Researcher: The target is an AraC effector-binding domain-containing protein from Prauserella muralis, possibly just one domain of it, and the binder is a 63-residue minibinder.

Target sequence: MRYDVTLHNTPRRTALARRGKTWLETLDETIRTLTASLYPRAERHRLIPSGPPEVAYLSAFAPDVPLLIEARLPVAGAERLRPGHQAPLVTLPPRRCASTVHHGAYDGIGAAYRALEEWVVEHRQRPVGPPTETYLVGPGETDRVAEYRTEISIPVAG

Starting binder: MSYLQRRAILLDIGIGPLLEFIREKANEGLSDEEIIEAFRSEHPDPDYQEVFASVLKRYVRKQ

A model of the two together, with the target as the first chain:
């Protein structure tokens, strides 16, 4: 599969967020569990999902330590909440990102990471934050794994 | 090694198969050094060997 890497600026966004620690072998299950848990929370607080869910990898992929990840669901309507609300909201700042989109099953996504790394090095971009996966099309949208689309992005300077 | 490179390697091989390889060699009585050499013969790329060493370190700690 050929990967097109683009540079773009993300806007400021508000998201419901939940962190988890996991090992690499349970990562997929943890992502599914954390991501799924955000939708009832959005409903409880009358927040409207405004984009696909995403996961940020807050720690290095070192097999000998647990991974820290943050599942995020961008939402609208947070401005209507009163101070002291208990919604687990974060502000996602605007960022310059290099990104690419992987098509198909998640187990093939390593090629997208390799392409992104090669592009970032070749174009002398400097990573300034953790990589993020955004699940543009997943099980909630289609029964066909071949139709999955996952964006991989990393914030850069340079 | 960057985050992107390490994830790419782990996605290529898989943490499960790496742990299974180690368990099999340990059950055969190989020392840590012998297990490293067995992995090197199958995966000579130094970046893969760095990832493997990290997985072996985790396995040894758990024992």
């Amino acid at each position: 599969m050929r990967y097109d890497v683009t540079l773009h600026n993300t806007p400021r966004r508000t998201a419901l967020a939940r962190r988890g620690k996991t090992w690499l072998e349970t990562l997929d299950e943890t992502i599914r569990t954390l991501t799924a848990s955000l939708y009832p929370r959005a409903e409880r607080h009358r927040l409207i999902p405004s984009g696909p869910p995403e996961v940020a990898y807050l720690s290095a992929f070192a097999p000998d330590v647990p991974l820290l990840i943050e599942a995020r669901l961008p939402v609208a309507g947070a401005e209507r909440l009163r101070p002291g609300h208990q919604a687990p909201l974060v502000t996602l700042p605007p960022r310059r990102c290099a990104s690419t989109v992987h098509h198909g099953a998640y187990d093939g996504i390593g090629a997208a990471y390799r392409a992104l790394e090669e592009w970032v090095v070749e174009h002398r971009q400097r990573p300034v934050g953790p990589p993020t996966e955004t699940y543009l099309v997943g099980p909630g949208e289609t029964d066909r794994v071949a139709e999955y689309r996952t964006e991989i992005s990393i914030p850069v300077a340079g | 090694m960057s985050y992107l490179q390490r994830r790419a390697i782990l996605l290529d091989i898989g943490i499960g198969p790496l742990l299974e390889f180690i368990r099999e060699k340990a059950n055969e009585g190989l020392s840590d050094e012998e297990i490293i050499e067995a992995f090197r013969s199958e995966h000579p790329d130094p970046d893969y060997q760095e990832v493997f060493a990290s997985v072996l370190k985790r396995y040894v700690r758990k024992q």

Where do they meet?

Modeller: Binder helix 1 lies between the target's helical Y113, R114 and E117 and its loop residue F61, reaching strand residues Y57 and E133. Binder helices 2 and 4 meet target loops around E25 and D64. These structures and all changes in binding come from computation, not experiment.

Researcher: What do binder mutations Y3F and L10H, in helix 1, do?

Modeller: They are expected to hurt, so the start remains the baseline. Without its hydroxyl, binder F3 loses a hydrogen bond to the target's A60 backbone. Binder H10 keeps target L24 but loses leucine's packing on F61 and P63. Neither effect is isolated.

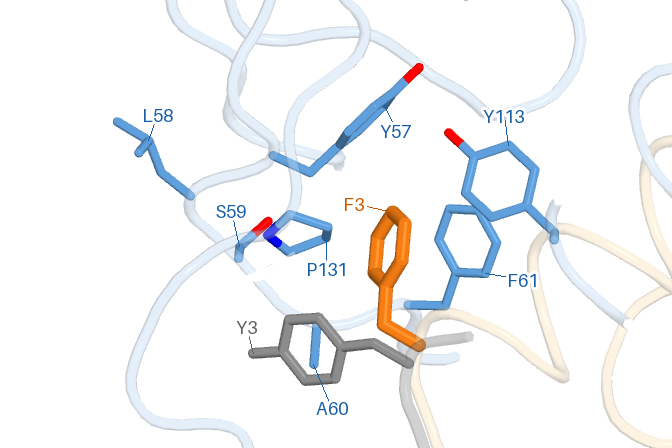
Y3F beside target Y57, A60, F61 and P131, with the old side chain gray, the new orange and target residues blue. In every panel, a dashed line is a polar contact in that particular model; the description keeps to bonds found in a majority of the models.

Researcher: And L4I with A8M, in the same helix?

Modeller: This mutant is expected to hurt badly, and has no reliable placement. In the baseline, binder L4 nestles among target Y113, L116, E117, P131 and I154, while A8 rests against Y113 and R114. Different branching or added bulk may fit poorly there.

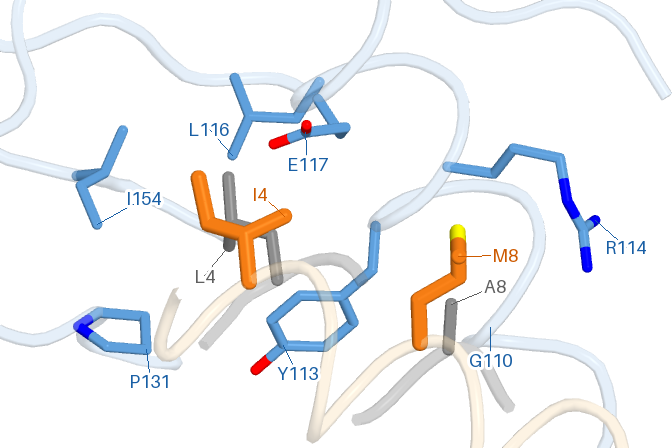
L4I and A8M with target Y113, R114, L116 and I154.

Researcher: How about Y3F, Q5K and D12E, also in helix 1?

Modeller: These are expected to help, and become the baseline. Binder D12 only grazes target R114, whereas the longer E12 forms a salt bridge, a plausible source of the gain. Binder K5 keeps glutamine's contact with target E117, adding complementary charge, and F3 packs against target Y57, F61 and P131.

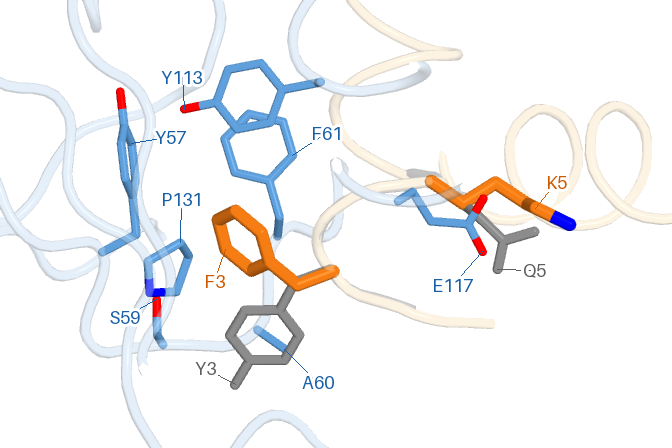
Y3F and Q5K with target Y57, F61, E117 and P131.

Researcher: What about R7Q in helix 1 with R61Q in helix 4?

Modeller: Expect them to hurt considerably. Binder R7 hydrogen-bonds to target Y57 and Y113 and pairs with E133, while the shorter, neutral glutamine merely leans on the tyrosines. Binder Q61 also loses arginine's hydrogen bond to the target's D64 backbone.

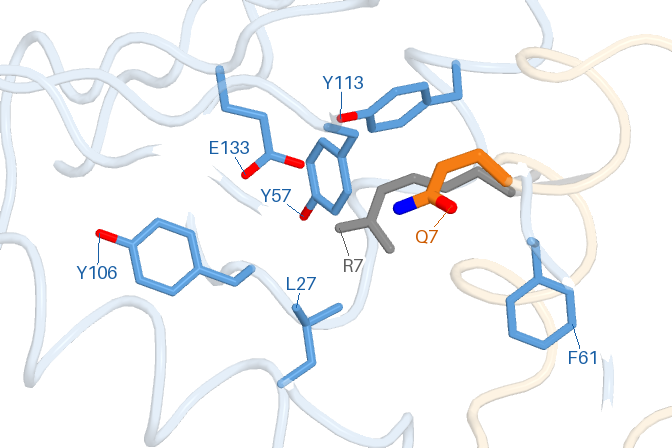
R7Q with target Y57, Y113 and E133.

Researcher: Suppose helix 1 takes K5L and E12R?

Modeller: That is expected to hurt greatly, and the binder's position becomes uncertain. Leucine removes a positive charge beside target E117, and arginine replaces the partner of target R114 with a like charge, which probably repels it.

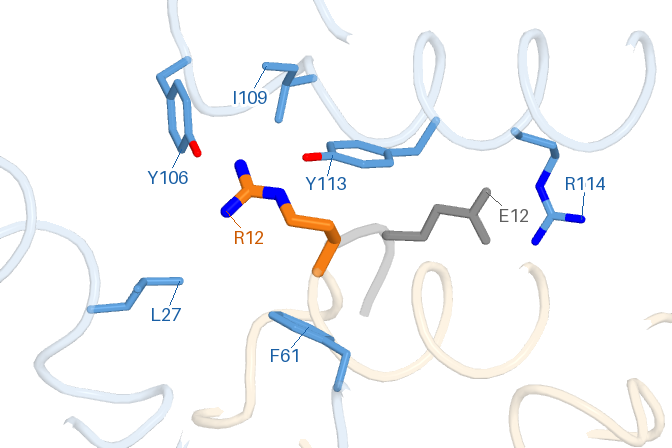
E12R, overlaid on the earlier design's pose, near target Y113 and R114.

Researcher: What of F3D, I15P and R58T, in helices 1, 2 and 4?

Modeller: The trio is expected to hurt. Binder D3 gives up the aromatic packing, P15 keeps target L24 but not E25, and T58 loses arginine's contact with target W23 and salt bridge to E25. Binder R7 also loses its link to target E133, so the cause is unclear.

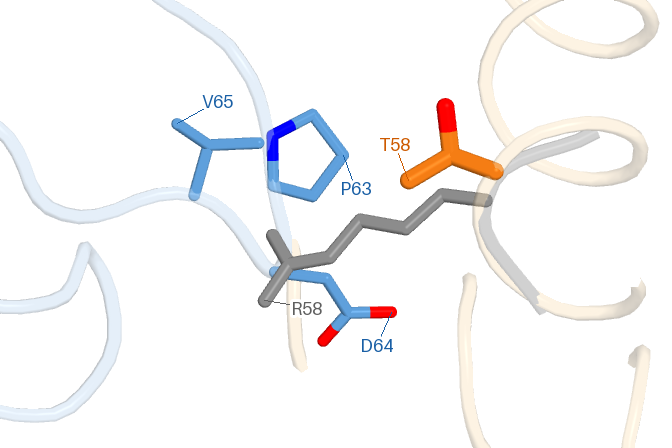
R58T near target P63, D64 and V65, with the old binder overlaid on the new pose.

Researcher: And E12A in helix 1 with S54T in helix 4?

Modeller: They are expected to hurt a lot. Alanine cannot keep the salt bridge to target R114. Binder T54 touches target A62 and P63 but loses serine's hydrogen bond to D64, and neighbouring binder residues lose contacts with that loop.

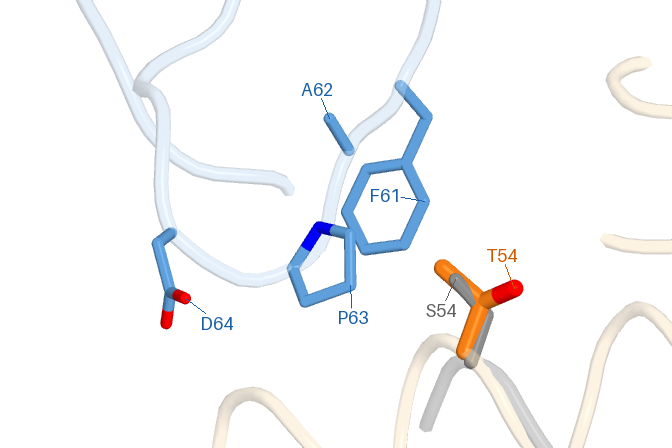
S54T with target A62, P63 and D64.

Researcher: How do F3D and R6N fare with helix 4's K57R?

Modeller: The expectation is that they hurt severely. Binder D3 hydrogen-bonds to the target's F61 backbone but leaves Y57 and P131, and the shorter N6 scarcely reaches target F61. Binder R57 preserves the salt bridge to target D64, so lost helix 1 packing is the likelier cause.

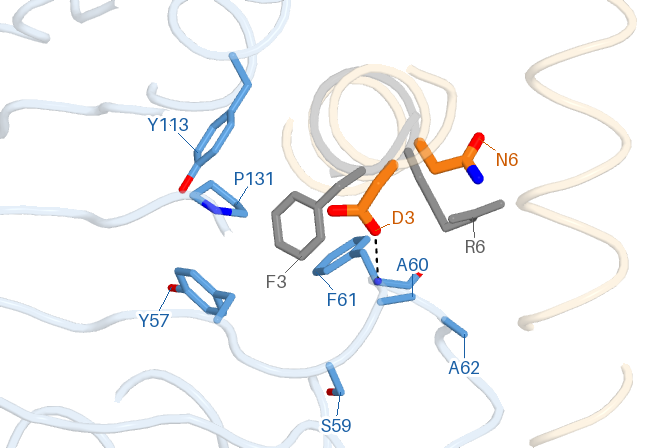
F3D and R6N with target Y57, F61 and P131.

Researcher: What about I13L in helix 1 and R58G in helix 4?

Modeller: This pair is expected to help, giving a new baseline. Neither residue at binder position 13 contacts the target steadily. Glycine surrenders arginine's contacts with target W23 and E25, but binder K62 now packs against W23 and binder L19 against E25. Removing the long side chain may make room for them.

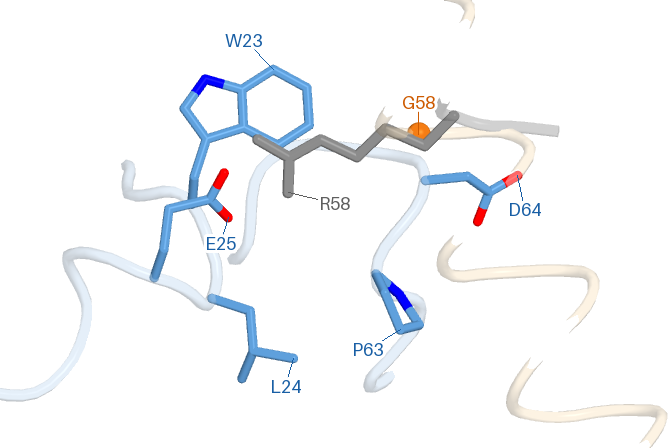
R58G with target W23, E25, P63 and D64.

Researcher: And R7N with I9L, both in helix 1?

Modeller: They are expected to hurt sharply, with no trustworthy binding pose. Binder I9 only brushes target R114, so suspicion falls on N7, which lacks the length and charge to link target Y57, Y113 and E133.

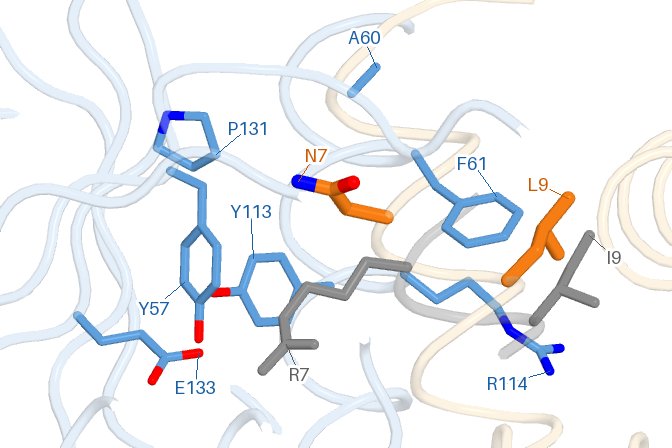
R7N and I9L with target Y57, Y113, R114 and E133.

Researcher: What happens with L10A and R61Y?

Modeller: Expect those to hurt substantially. Binder A10 keeps target L24 but seems too small to reach F61 and P63. Binder Y61 lies against target W23, abandoning arginine's hydrogen bond to the D64 backbone.

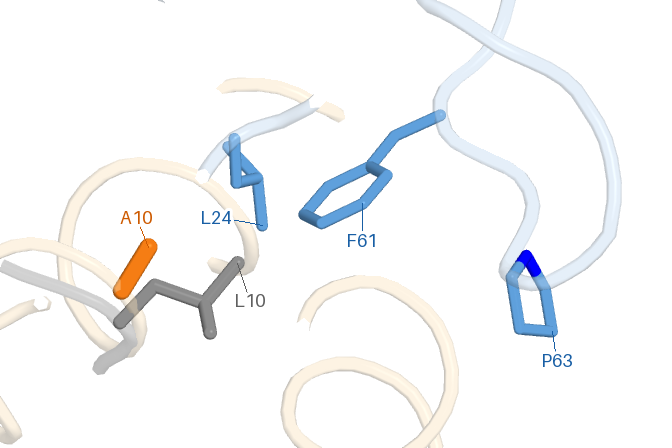
L10A with target L24, F61 and P63.

Researcher: How about A8Q with helix 4's K62N?

Modeller: That mutant is expected to hurt heavily. Binder Q8 still touches target Y113 and R114, but F3 slips off target Y57 and F61, perhaps because the added bulk displaces the helix. Binder N62 loses lysine's packing on target W23 and salt bridge to E25.

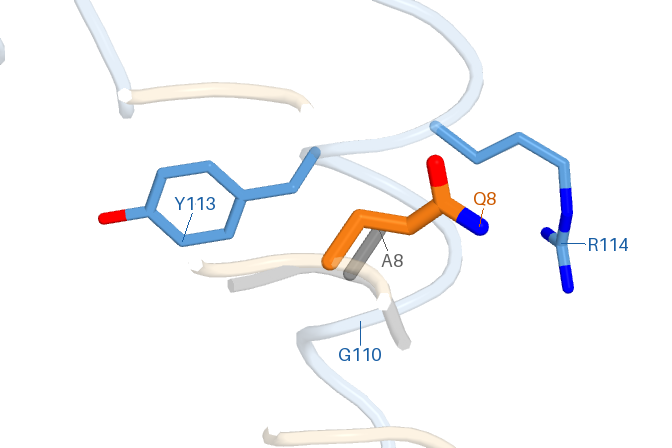
A8Q with target G110, Y113 and R114.

Researcher: And K5Y with K57R?

Modeller: They are expected to make little difference, so the baseline stays. Binder Y5 lies against target E117 as lysine does, and binder R57 keeps the salt bridge to target D64. Both swaps appear tolerated.

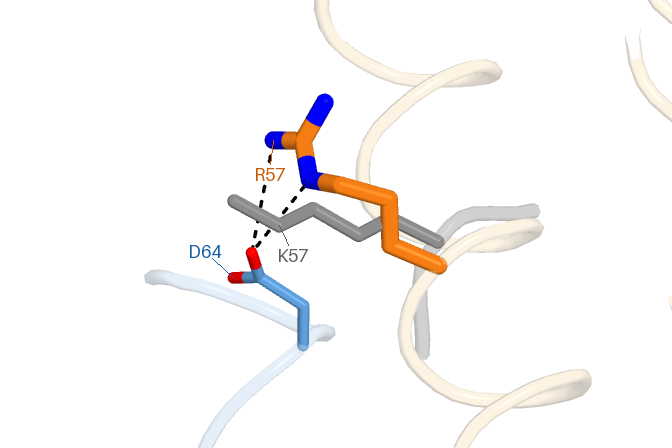
K57R with target D64.

Researcher: What if helix 1 carries F3R and A8E?

Modeller: These are expected to hurt markedly. Binder R3 hydrogen-bonds to the target's Y57 backbone but leaves P131. Binder E8 pairs with target R114 but loses alanine's contact with Y113, and binder R7 loses its hydrogen bond to that tyrosine. The new polar contacts apparently cannot compensate.

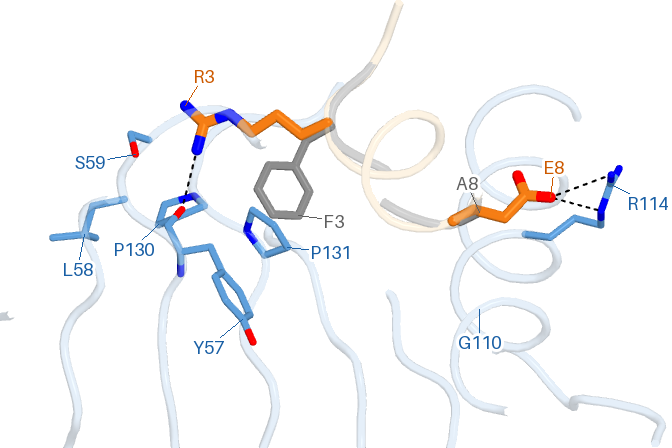
F3R and A8E with target Y57, R114 and P131.

Researcher: And R7W with helix 2's I15R?

Modeller: Expect the combination to hurt a great deal. The binder shifts, with W7 packing against target Y57, L67 and P131 in place of arginine's polar network. Binder R15 leaves target L24 and E25 for salt bridges with D28 and E133, while binder F3 and L4 lose aromatic partners.

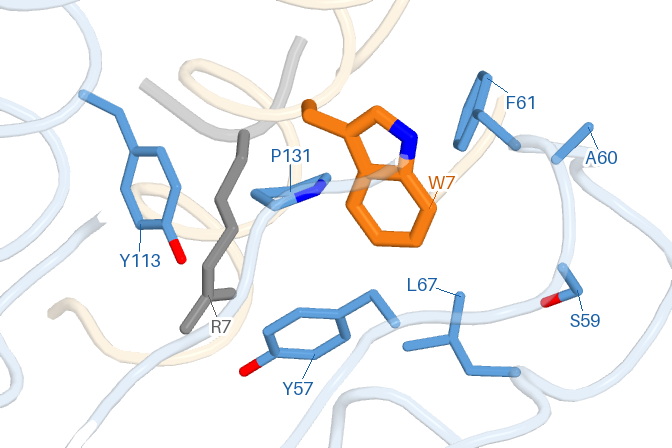
R7W with target Y57, L67, Y113 and P131.

Researcher: What do L10H and K62R do together?

Modeller: They are expected to help, and form the new baseline. Binder H10 packs against target L24 and F61, though no longer P63. Binder R62 keeps lysine's contacts with target W23 and E25, and R7 gains packing on target Y57. The contacts don't clearly explain the gain, and L10H also appears in the unfavorable mutant with Y3F, so context may matter.

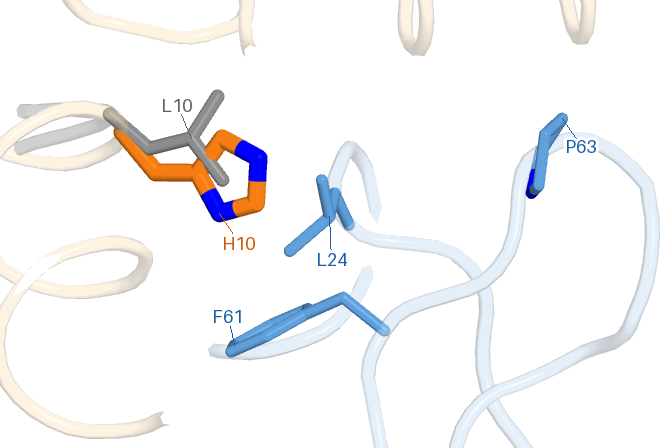
L10H with target L24, F61 and P63.

Researcher: What about G16L in helix 2 with S54M?

Modeller: Those are expected to hurt strongly. Binder position 16 makes no steady target contact either way, while M54 packs against target F61, A62 and P63, where serine just skims P63. Contacts alone don't explain this, though either larger residue could cause crowding.

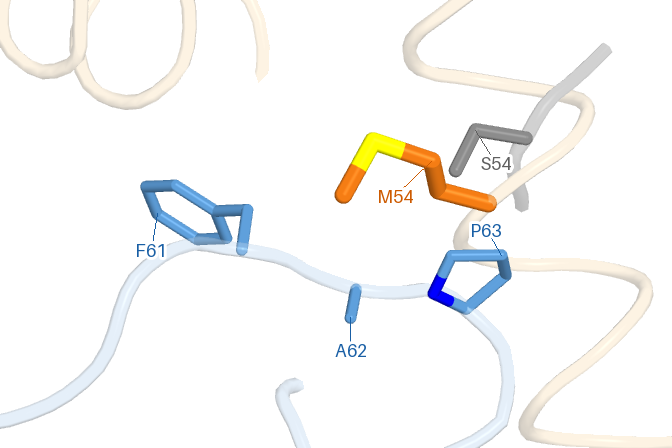
S54M with target F61, A62 and P63.

Researcher: Which design comes out best?

Modeller: The one carrying Y3F, Q5K, L10H, D12E, I13L, R58G and K62R. Its interface is confidently modelled, and it is predicted to bind far better than the start.

Final binder: MSFLKRRAIHLELGIGPLLEFIREKANEGLSDEEIIEAFRSEHPDPDYQEVFASVLKGYVRRQ

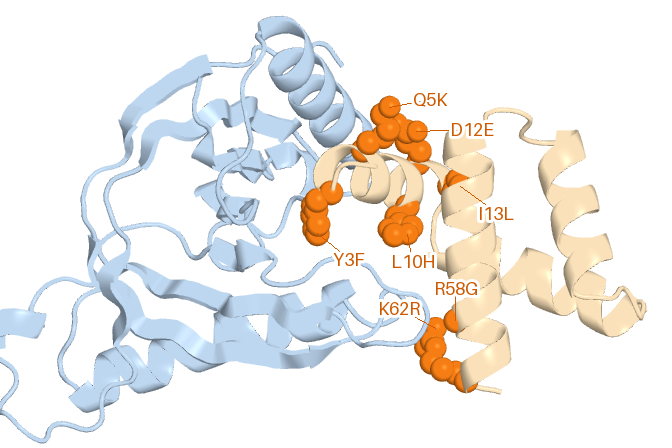
The whole final complex, with the target pale blue, the binder pale orange and side chains differing from the start as orange spheres.

Researcher: So what does this target want?

Modeller: Since the mutations come in groups, individual preferences are inferences. The predictions favor an interface built on binder helix 1, with R7 linking target Y57, Y113 and E133, an aromatic residue at position 3 against target F61 and P131, and leucines at 4 and 11 against target Y113. They favor a small residue at binder position 8, leucine or histidine at 10, glutamate at 12 facing target R114, and isoleucine at 15 against target L24.

In binder helix 4, they favor long positive side chains at 61 and 62, facing target D64 and E25 respectively, while 58 can be glycine. They disfavor replacing binder R7, putting charge at position 3, removing the acid at 12, and enlarging 8 or 54, even when doing so adds contacts.